Nanobody side chains on the strands and loops of a coil containing protein

The target, annotated as a coil containing protein, posed a problem of mixed chemistry. Its strands exposed leucines and isoleucines beside small hydroxyl side chains, while acidic residues lay around them. A nanobody had to cover the nonpolar surface without stripping water from polar groups that it could not pair. All structures and binding effects described here were predicted by computation, and none was measured.

The target sequence, possibly one domain of the protein, was: MNLYLISQDENTDYDTYDSAIVAAENDKEAVMIHPDGDGAEWGGRYSAWASNPINVTATEIGKADKSVEKGIVLTSFNAG

The starting nanobody was: QVQLQESGGGLVQPGGSLRLSCAASGSTSGIILMGWYRQDPGKGRELVALIMTDGGTAYAGSVKGRFTISRDNAKNTVYLEMSSLKPEDTAVYYCNAVQRVSKRNYDLFWGQGTQVTVSS

Computed backbone of the complex, before any changes:
């Protein structure tokens, strides 16, 4: 598995994530991960993230072995 | 450029402790994340611990409860306190920094590595 920094600059209001660290198999999988977790709504009225995975950038930052669970590792939340 | 200098590696008995340090110098503005990775012979560098500038931390499951990452922001220094060391923790440990250079672009920097050997 790889570690990705996923980031977006579409939704920069208070109470949003600007970035997160995720564990995923590849960058295409990484951009599909929402910082609010599985089942989070993309583009809804109260969304804290990008409206669509196409607006997310993934940067590979390292490798992870099997002891790291796939998904969210860390989040960066802009509380207002 | 960011330069990372690791220290604190060495030889230790099983069950022992070590403290690794990583000092960041140079153009350190915009560093958002630092961490420790380790490399076994024939493998890539794999995550040990991460720390964000806001203090959030994460660990590989194999080291949770035994290793602690911390940061001294005034010194731009990250520490890895390692306890209950096992032979499988033997590796070269690398410090890493992730620097935001623009809204969508990040640079990665690595230290030269410090050897940790856990052996009887």
């Amino acid at each position: 598995m790889n570690l990705y920094l996923i980031s977006q600059d579409e939704n920069t209001d208070y109470d949003t994530y600007d970035s997160a660290i995720v564990a995923a198999e590849n960058d295409k999988e990484a951009v599909m991960i929402h910082p609010d977790g599985d089942g989070a709504e993309w583009g809804g009225r109260y969304s804290a993230w990008a409206s669509n995975p196409i607006n997310v950038t993934a940067t590979e930052i390292g490798k992870a072995d099997k002891s790291v669970e796939k998904g969210i590792v860390l989040t960066s939340f802009n509380a207002g | 450029q960011v330069q990372l200098q690791e220290s604190g590696g060495g030889l230790v008995q099983p069950g022992g402790s070590l403290r690794l340090s990583c000092a960041a110098s140079g153009s350190t503005s915009g560093i958002i994340l630092m961490g420790w990775y380790r490399q076994d012979p024939g493998k890539g560098r794999e995550l040990v611990a991460l720390i964000m500038t806001d203090g959030g931390t994460a660990y590989a499951g194999s080291v949770k409860g035994r290793f602690t990452i911390s940061r001294d922001n005034a010194k731009n220094t990250v520490y890895l306190e390692m306890s209950s060391l096992k032979p499988e923790d033997t590796a070269v440990y690398y410090c890493n920094a992730v620097q935001r250079v623009s809204k969508r672009n990040y640079d990665l920097f690595w230290g030269q590595g410090t050897q940790v050997t856990v052996s009887s």

Residues were numbered sequentially along each chain, without an antibody numbering scheme. In the starting model, the nanobody's framework lay against target L3 and made backbone hydrogen bonds with target K63 and S67. Its CDR1 loop touched target L5 and I21, CDR2 covered target L74, and CDR3 reached target L5, S7, D9 and I61. Each variant carried mutations in the nanobody and was compared with the template, the best design up to that point.

The first variant combined L50I in CDR2 with N96R in CDR3, and computed binding stayed about level. Isoleucine kept the leucine's contact with target L74 and added target I21, while arginine turned a marginal contact with target I61 into a hydrogen bond to its backbone. However, nanobody Y37 lost target L3 and nanobody L108 lost target I61, so gains and losses may have cancelled. The template was unchanged.

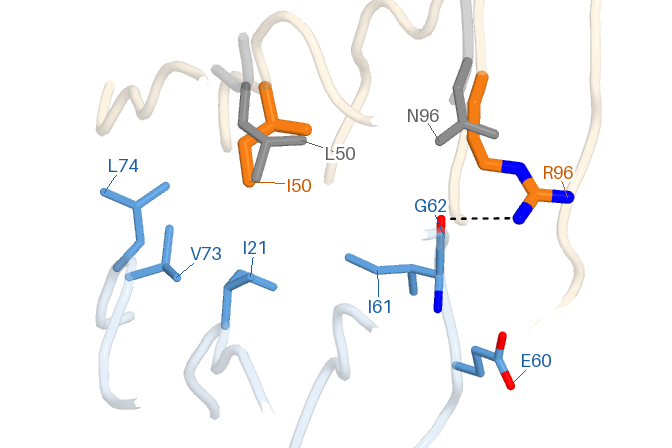
L50I and N96R are shown near target I21, I61 and L74, with old side chains in gray, new ones in orange and target residues in blue. Here and below, any dashes link polar atoms that lie close in one sampled model; the text follows the consensus of the predictions, so the two can differ.

With Y106D and L108V, both in CDR3, computed binding went down sharply. Tyrosine had rested on target L5 and S7, whereas aspartate kept only L5, placing a charge against a hydrocarbon. The shorter valine merely grazed target I61, which leucine had covered. Although some new contacts formed elsewhere, the framework's hydrogen bonds to target S67 disappeared. Neither mutation was kept.

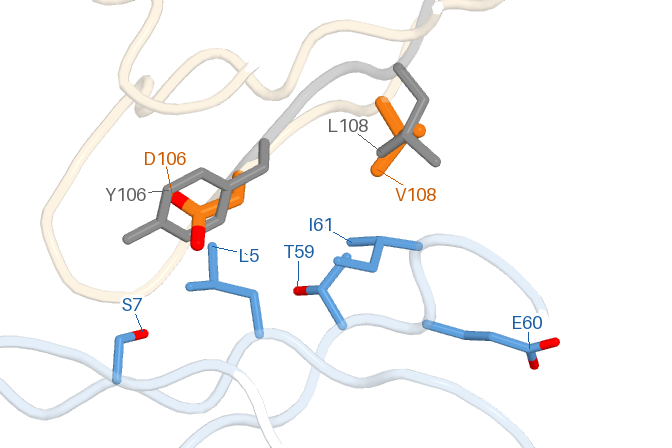
Y106D and L108V are shown with target L5, S7, T59 and I61.

Pairing L50F with L108N sent computed binding far down. The two leucines had covered target L74 and I61, respectively, but the variant could not be placed reliably on the target, so its contacts were unknown. A ring may have been too bulky at position 50, or an amide too polar at 108. The pair was discarded.

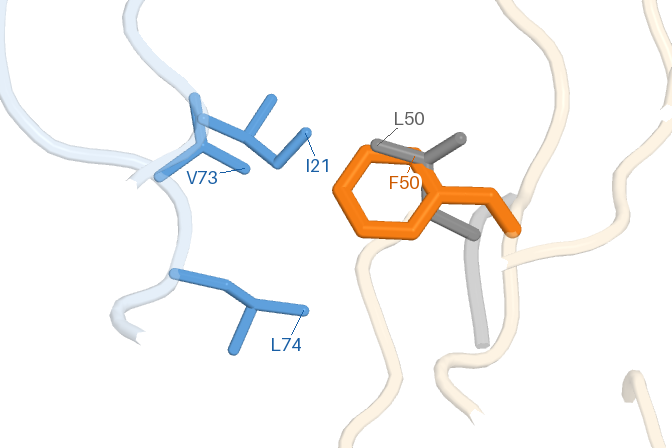
L50F is shown near target I21, V73 and L74.

Computed binding went up with the CDR3 mutations R104T and Y106F. Arginine had formed a salt bridge with target D9, while the compact threonine nestled against target S7, Q8, D9 and T57. Phenylalanine preserved the ring's contacts with target L5 and S7. Elsewhere, nanobody R100 gained a salt bridge with target D18 and nanobody K103 reached target T12, although nanobody I32 and V98 lost their packing. A closer fit of the loop plausibly outweighed those losses. This variant became the template.

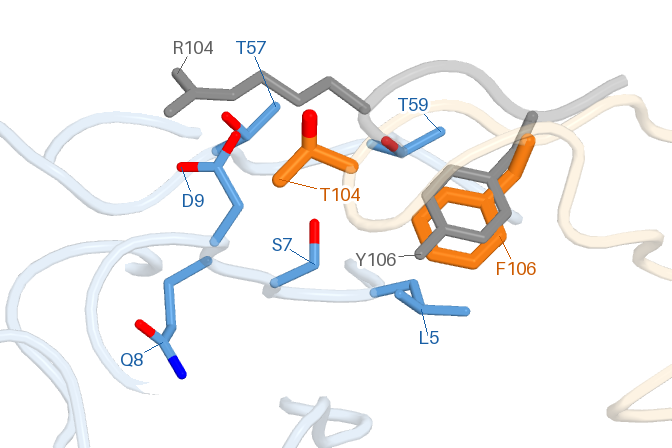
R104T and Y106F are shown with target L5, S7, Q8, D9 and T57.

G56Y in CDR2 and V98S in CDR3 together brought a large drop in computed binding. Glycine had only brushed target L74, and valine target L5 and I61. No dependable arrangement of the complex emerged, leaving crowding by tyrosine and the loss of valine's nonpolar bulk as conjectures. The template stood.

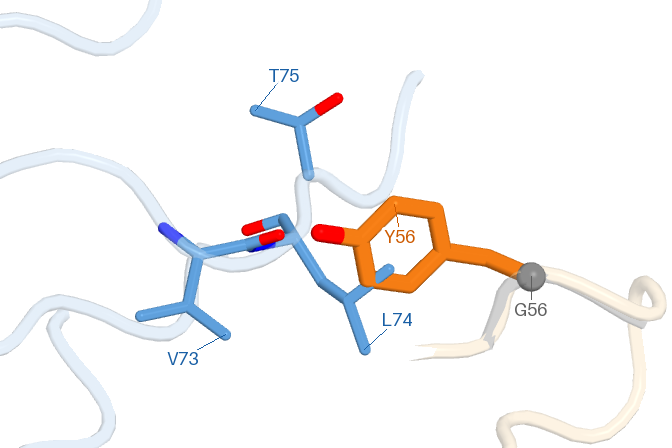
G56Y is shown near target V73, L74 and T75, with the variant laid onto the earlier design's pose.

For G56E with L108P, computed binding fell steeply. Glutamate touched target L74 no more than glycine had, and proline gave up the leucine's contact with target I61. Nanobody K103 also left target T12. Proline restricts the backbone and lacks an amide hydrogen, so it may have distorted CDR3 as well as uncovering the isoleucine. Both mutations were dropped.

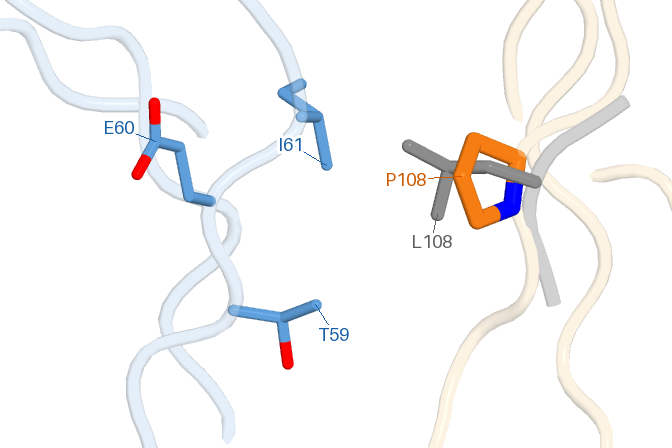
L108P is shown near target T59, E60 and I61.

The combination of G56I and T104P took computed binding a long way down. Isoleucine made fuller contact with target L74 than glycine had, but proline retained none of the threonine's contacts with target S7, Q8, D9 and T57, and nanobody K103 lost target T12. This release of CDR3 seemed to outweigh the contacts gained at position 56 and elsewhere. Neither change was adopted.

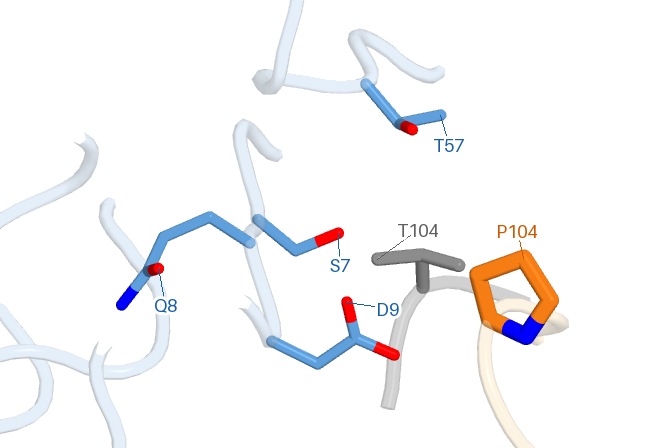
T104P is shown near target S7, Q8, D9 and T57.

K103N and F106Y left computed binding essentially unchanged. Lysine had lain against target D9 and T12, whereas asparagine lost T12 but hydrogen bonded to target D9 and, through backbone, to target S7. Tyrosine touched target L5 and S7 just as phenylalanine had. The ring's hydroxyl thus appeared to matter little, hinting that the earlier gain owed more to R104T, although neither mutation was tested alone. The template was retained.

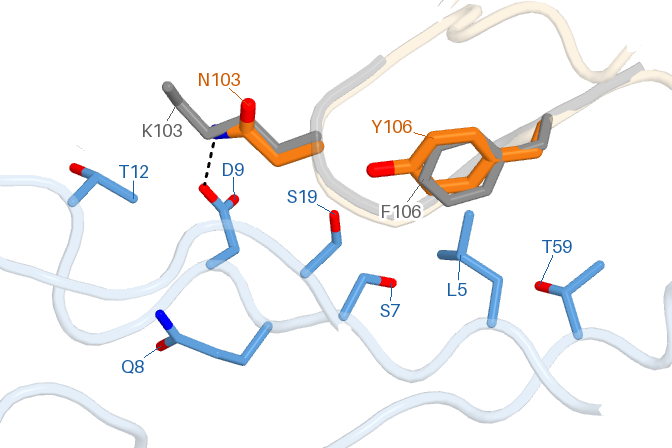
K103N and F106Y are shown with target L5, S7, D9 and T12.

When G56A was combined with K103R, computed binding rose. Alanine, like glycine, scarcely reached target L74. Arginine kept the lysine's contacts with target D9 and T12, extended to target D18 and hydrogen bonded to the backbone of target Q8, as suited a broad cationic group beside an acidic loop. In the framework, R45 and S62 gained hydrogen bonds to target K63 and S67, while Y37 lost target G62. The credit could not be divided, and both mutations entered the template.

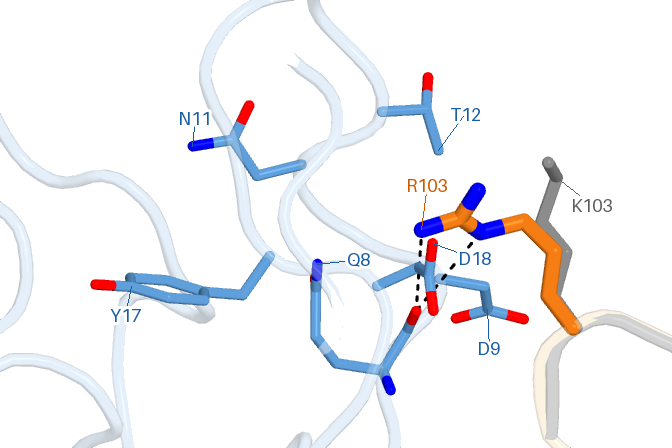
K103R is shown with target Q8, D9, T12 and D18.

M34R in CDR1 together with R103Y moved computed binding up. Neither methionine nor arginine at position 34 made lasting contact with the target. Tyrosine stayed on target D9 and T12 but surrendered the arginine's contacts with target Q8 and D18, while nanobody R100 gained a hydrogen bond to target S19. These contacts did not clearly explain the gain, but they suggested that position 103 needed no positive charge. Both mutations were carried forward.

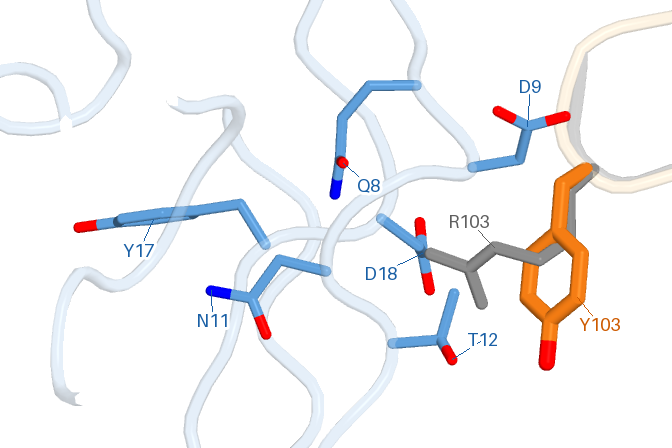
R103Y is shown with target Q8, D9, T12 and D18.

Computed binding went down heavily with T104N and F106I. Of the threonine's partners, asparagine kept only a faint contact with target T57. Isoleucine remained on target L5 but exchanged target S7 for T59. Nanobody Y103 lost target T12, and the framework lost its recently gained hydrogen bonds. Despite new packing elsewhere, replacing a flat ring with a branched chain may have unseated the loop. The template remained as it was.

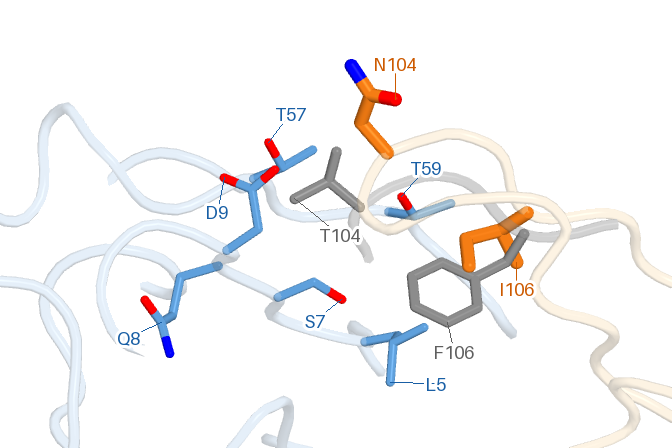
T104N and F106I are shown with target L5, S7, T57 and T59.

Y103V and L108W produced a large fall in computed binding. Tyrosine had covered target D9 and T12, and leucine target I61, but the variant's position on the target was too uncertain to assign contacts. Valine may have been too short for the former role or tryptophan too large for the latter. Neither was retained.

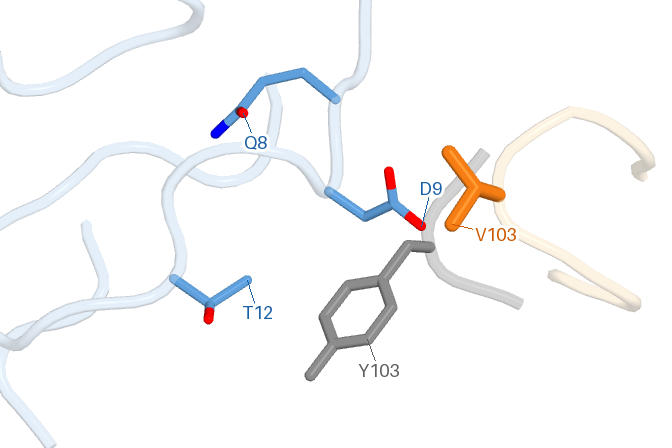
Y103V is shown near target Q8, D9 and T12.

With Y103R and F106M, computed binding went down. Arginine added its earlier contacts with target Q8 and D18 to those with target D9 and T12. Methionine held target L5 but lost the phenylalanine's contact with target S7. Since arginine had served in a previous template, the missing ring was a plausible cause, though the return from tyrosine may also have contributed. The variant was set aside.

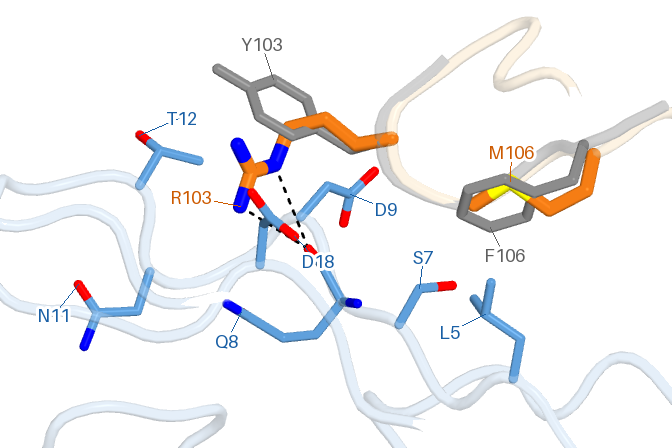
Y103R and F106M are shown with target L5, S7, Q8, D9, T12 and D18.

The pair A56I and R100H drove computed binding far down. Isoleucine pressed on target L74, which alanine had hardly touched, while nanobody M52 lost target T75. In CDR3, histidine, shorter than arginine and mostly uncharged, lost both the salt bridge with target D18 and the hydrogen bond to target S19. That loss offered a ready explanation, but bulk at position 56 remained suspect too. The template was kept.

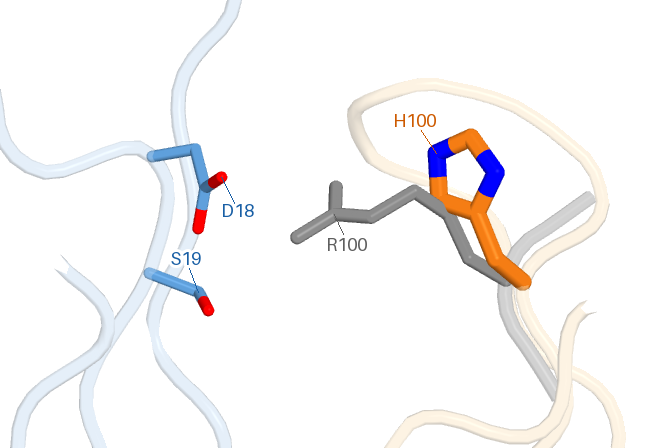
R100H is shown near target D18 and S19.

Computed binding declined with T104N and L108I. This time asparagine stayed in the threonine's place against target S7, Q8 and T57, and hydrogen bonded to target S7, D9 and the Q8 backbone. Isoleucine, like leucine, touched target I61. The contacts did not account for the decline, though the new hydrogen bonds may only have replaced bonds to water, and isoleucine may have fitted less closely. Neither mutation was taken up.

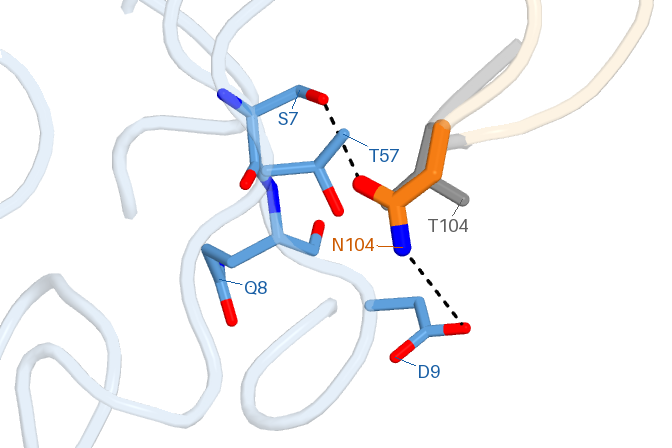
T104N is shown with target S7, Q8, D9 and T57.

R100Y with T104I sent computed binding steeply down. Tyrosine made none of the arginine's contacts with target D18 and S19, and isoleucine retained only target T57 among the threonine's partners. Nanobody M52 again lost target T75. As with histidine, removing the charge opposite the aspartate may have loosened CDR3. The template did not change.

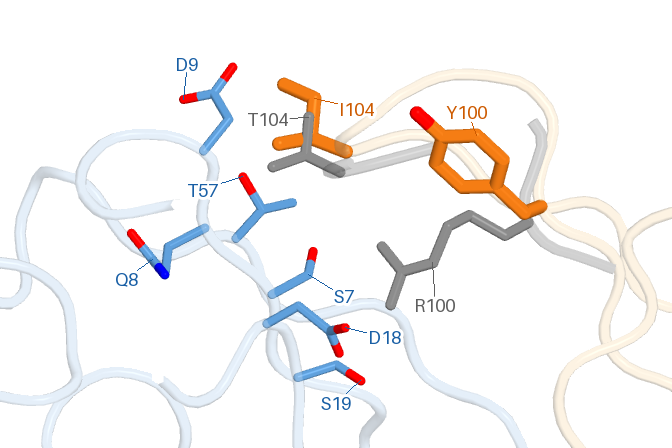
T104I and R100Y are shown near target S7, D9, D18, S19 and T57.

Y103R with T104I held computed binding roughly steady. Arginine again reached target Q8 and D18 in addition to the tyrosine's partners, while isoleucine kept target S7, Q8 and D9 but lost T57. The threonine hydroxyl therefore seemed dispensable in this setting, which pointed toward R100Y as the main liability in the preceding variant. The template was not replaced.

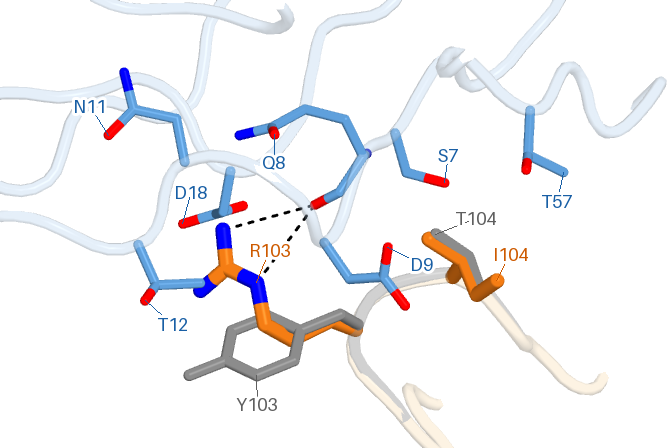
Y103R and T104I are shown with target S7, Q8, D9, T12 and D18.

On introducing Y103A and L108I, computed binding dropped. Alanine still touched target D9 but could not reach target T12 as tyrosine had, and isoleucine kept the leucine's contact with target I61. Asparagine had earlier lost T12 without an overall cost, but had offered hydrogen bonds in exchange. L108I, now present in two declining variants, could equally have been responsible. Both mutations were discarded.

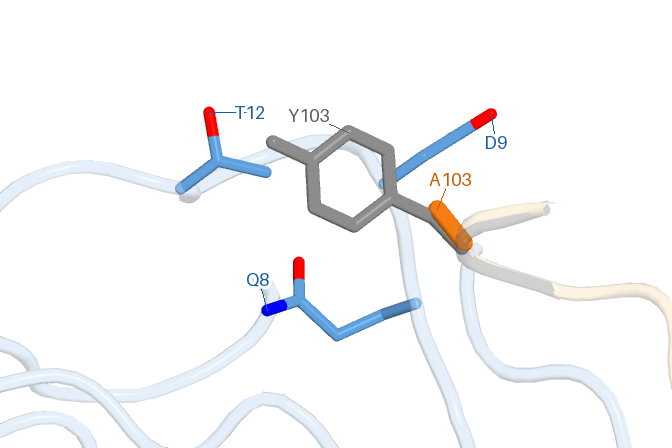
Y103A is shown near target Q8, D9 and T12.

L50M and T104R took computed binding down. Methionine added target I21 to the leucine's contact with target L74. Arginine restored the salt bridge with target D9 and hydrogen bonded to target T57 and the backbone of target N55, but abandoned the threonine's packing against target S7 and Q8. Exposed polar bonds from a flexible side chain may have been worth less than a compact fit, although methionine's share was unknown. The template was left in place.

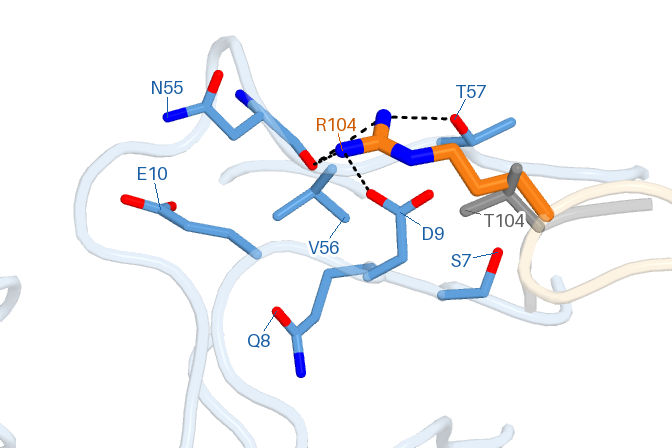
T104R is shown with target S7, Q8, D9, N55 and T57.

The best design overall was therefore the template established by M34R and R103Y. Relative to the start it carried M34R, G56A, K103Y, R104T and Y106F. Its computed binding was far higher, and its interface was predicted with confidence.

Its sequence was: QVQLQESGGGLVQPGGSLRLSCAASGSTSGIILRGWYRQDPGKGRELVALIMTDGATAYAGSVKGRFTISRDNAKNTVYLEMSSLKPEDTAVYYCNAVQRVSYTNFDLFWGQGTQVTVSS

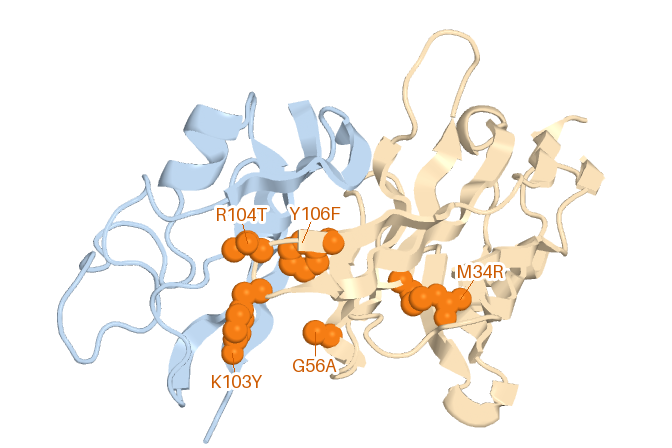
The whole final complex is shown with the target in pale blue, the nanobody in pale orange and the side chains that differ from the start as orange spheres.

Because mutations always came in pairs, the preferences of individual positions remained inferences. The predictions favored a nonpolar layer over the target's strands, with nanobody L33 on target I21, Y37 and L47 on target L3, and L50, M52 and A58 on target L74. Framework hydrogen bonds to target K63 and S67 secured one side. In CDR3, they favored arginine at 100 for target D18 and S19, a long side chain such as tyrosine or arginine at 103 for target D9 and T12, and a compact, β-branched residue at 104 against target S7, Q8 and D9. They also favored an aromatic ring at 106 across target L5 and S7, and leucine at 108 on target I61.

The same predictions argued against anything larger than alanine at nanobody position 56, proline at 104 or 108, and the loss of R100, the ring at 106 or L108. Extra hydrogen bonds or an added salt bridge did not reliably raise computed binding, and the favored designs kept the nonpolar strands covered while CDR3 lay closely along the target's acidic loop.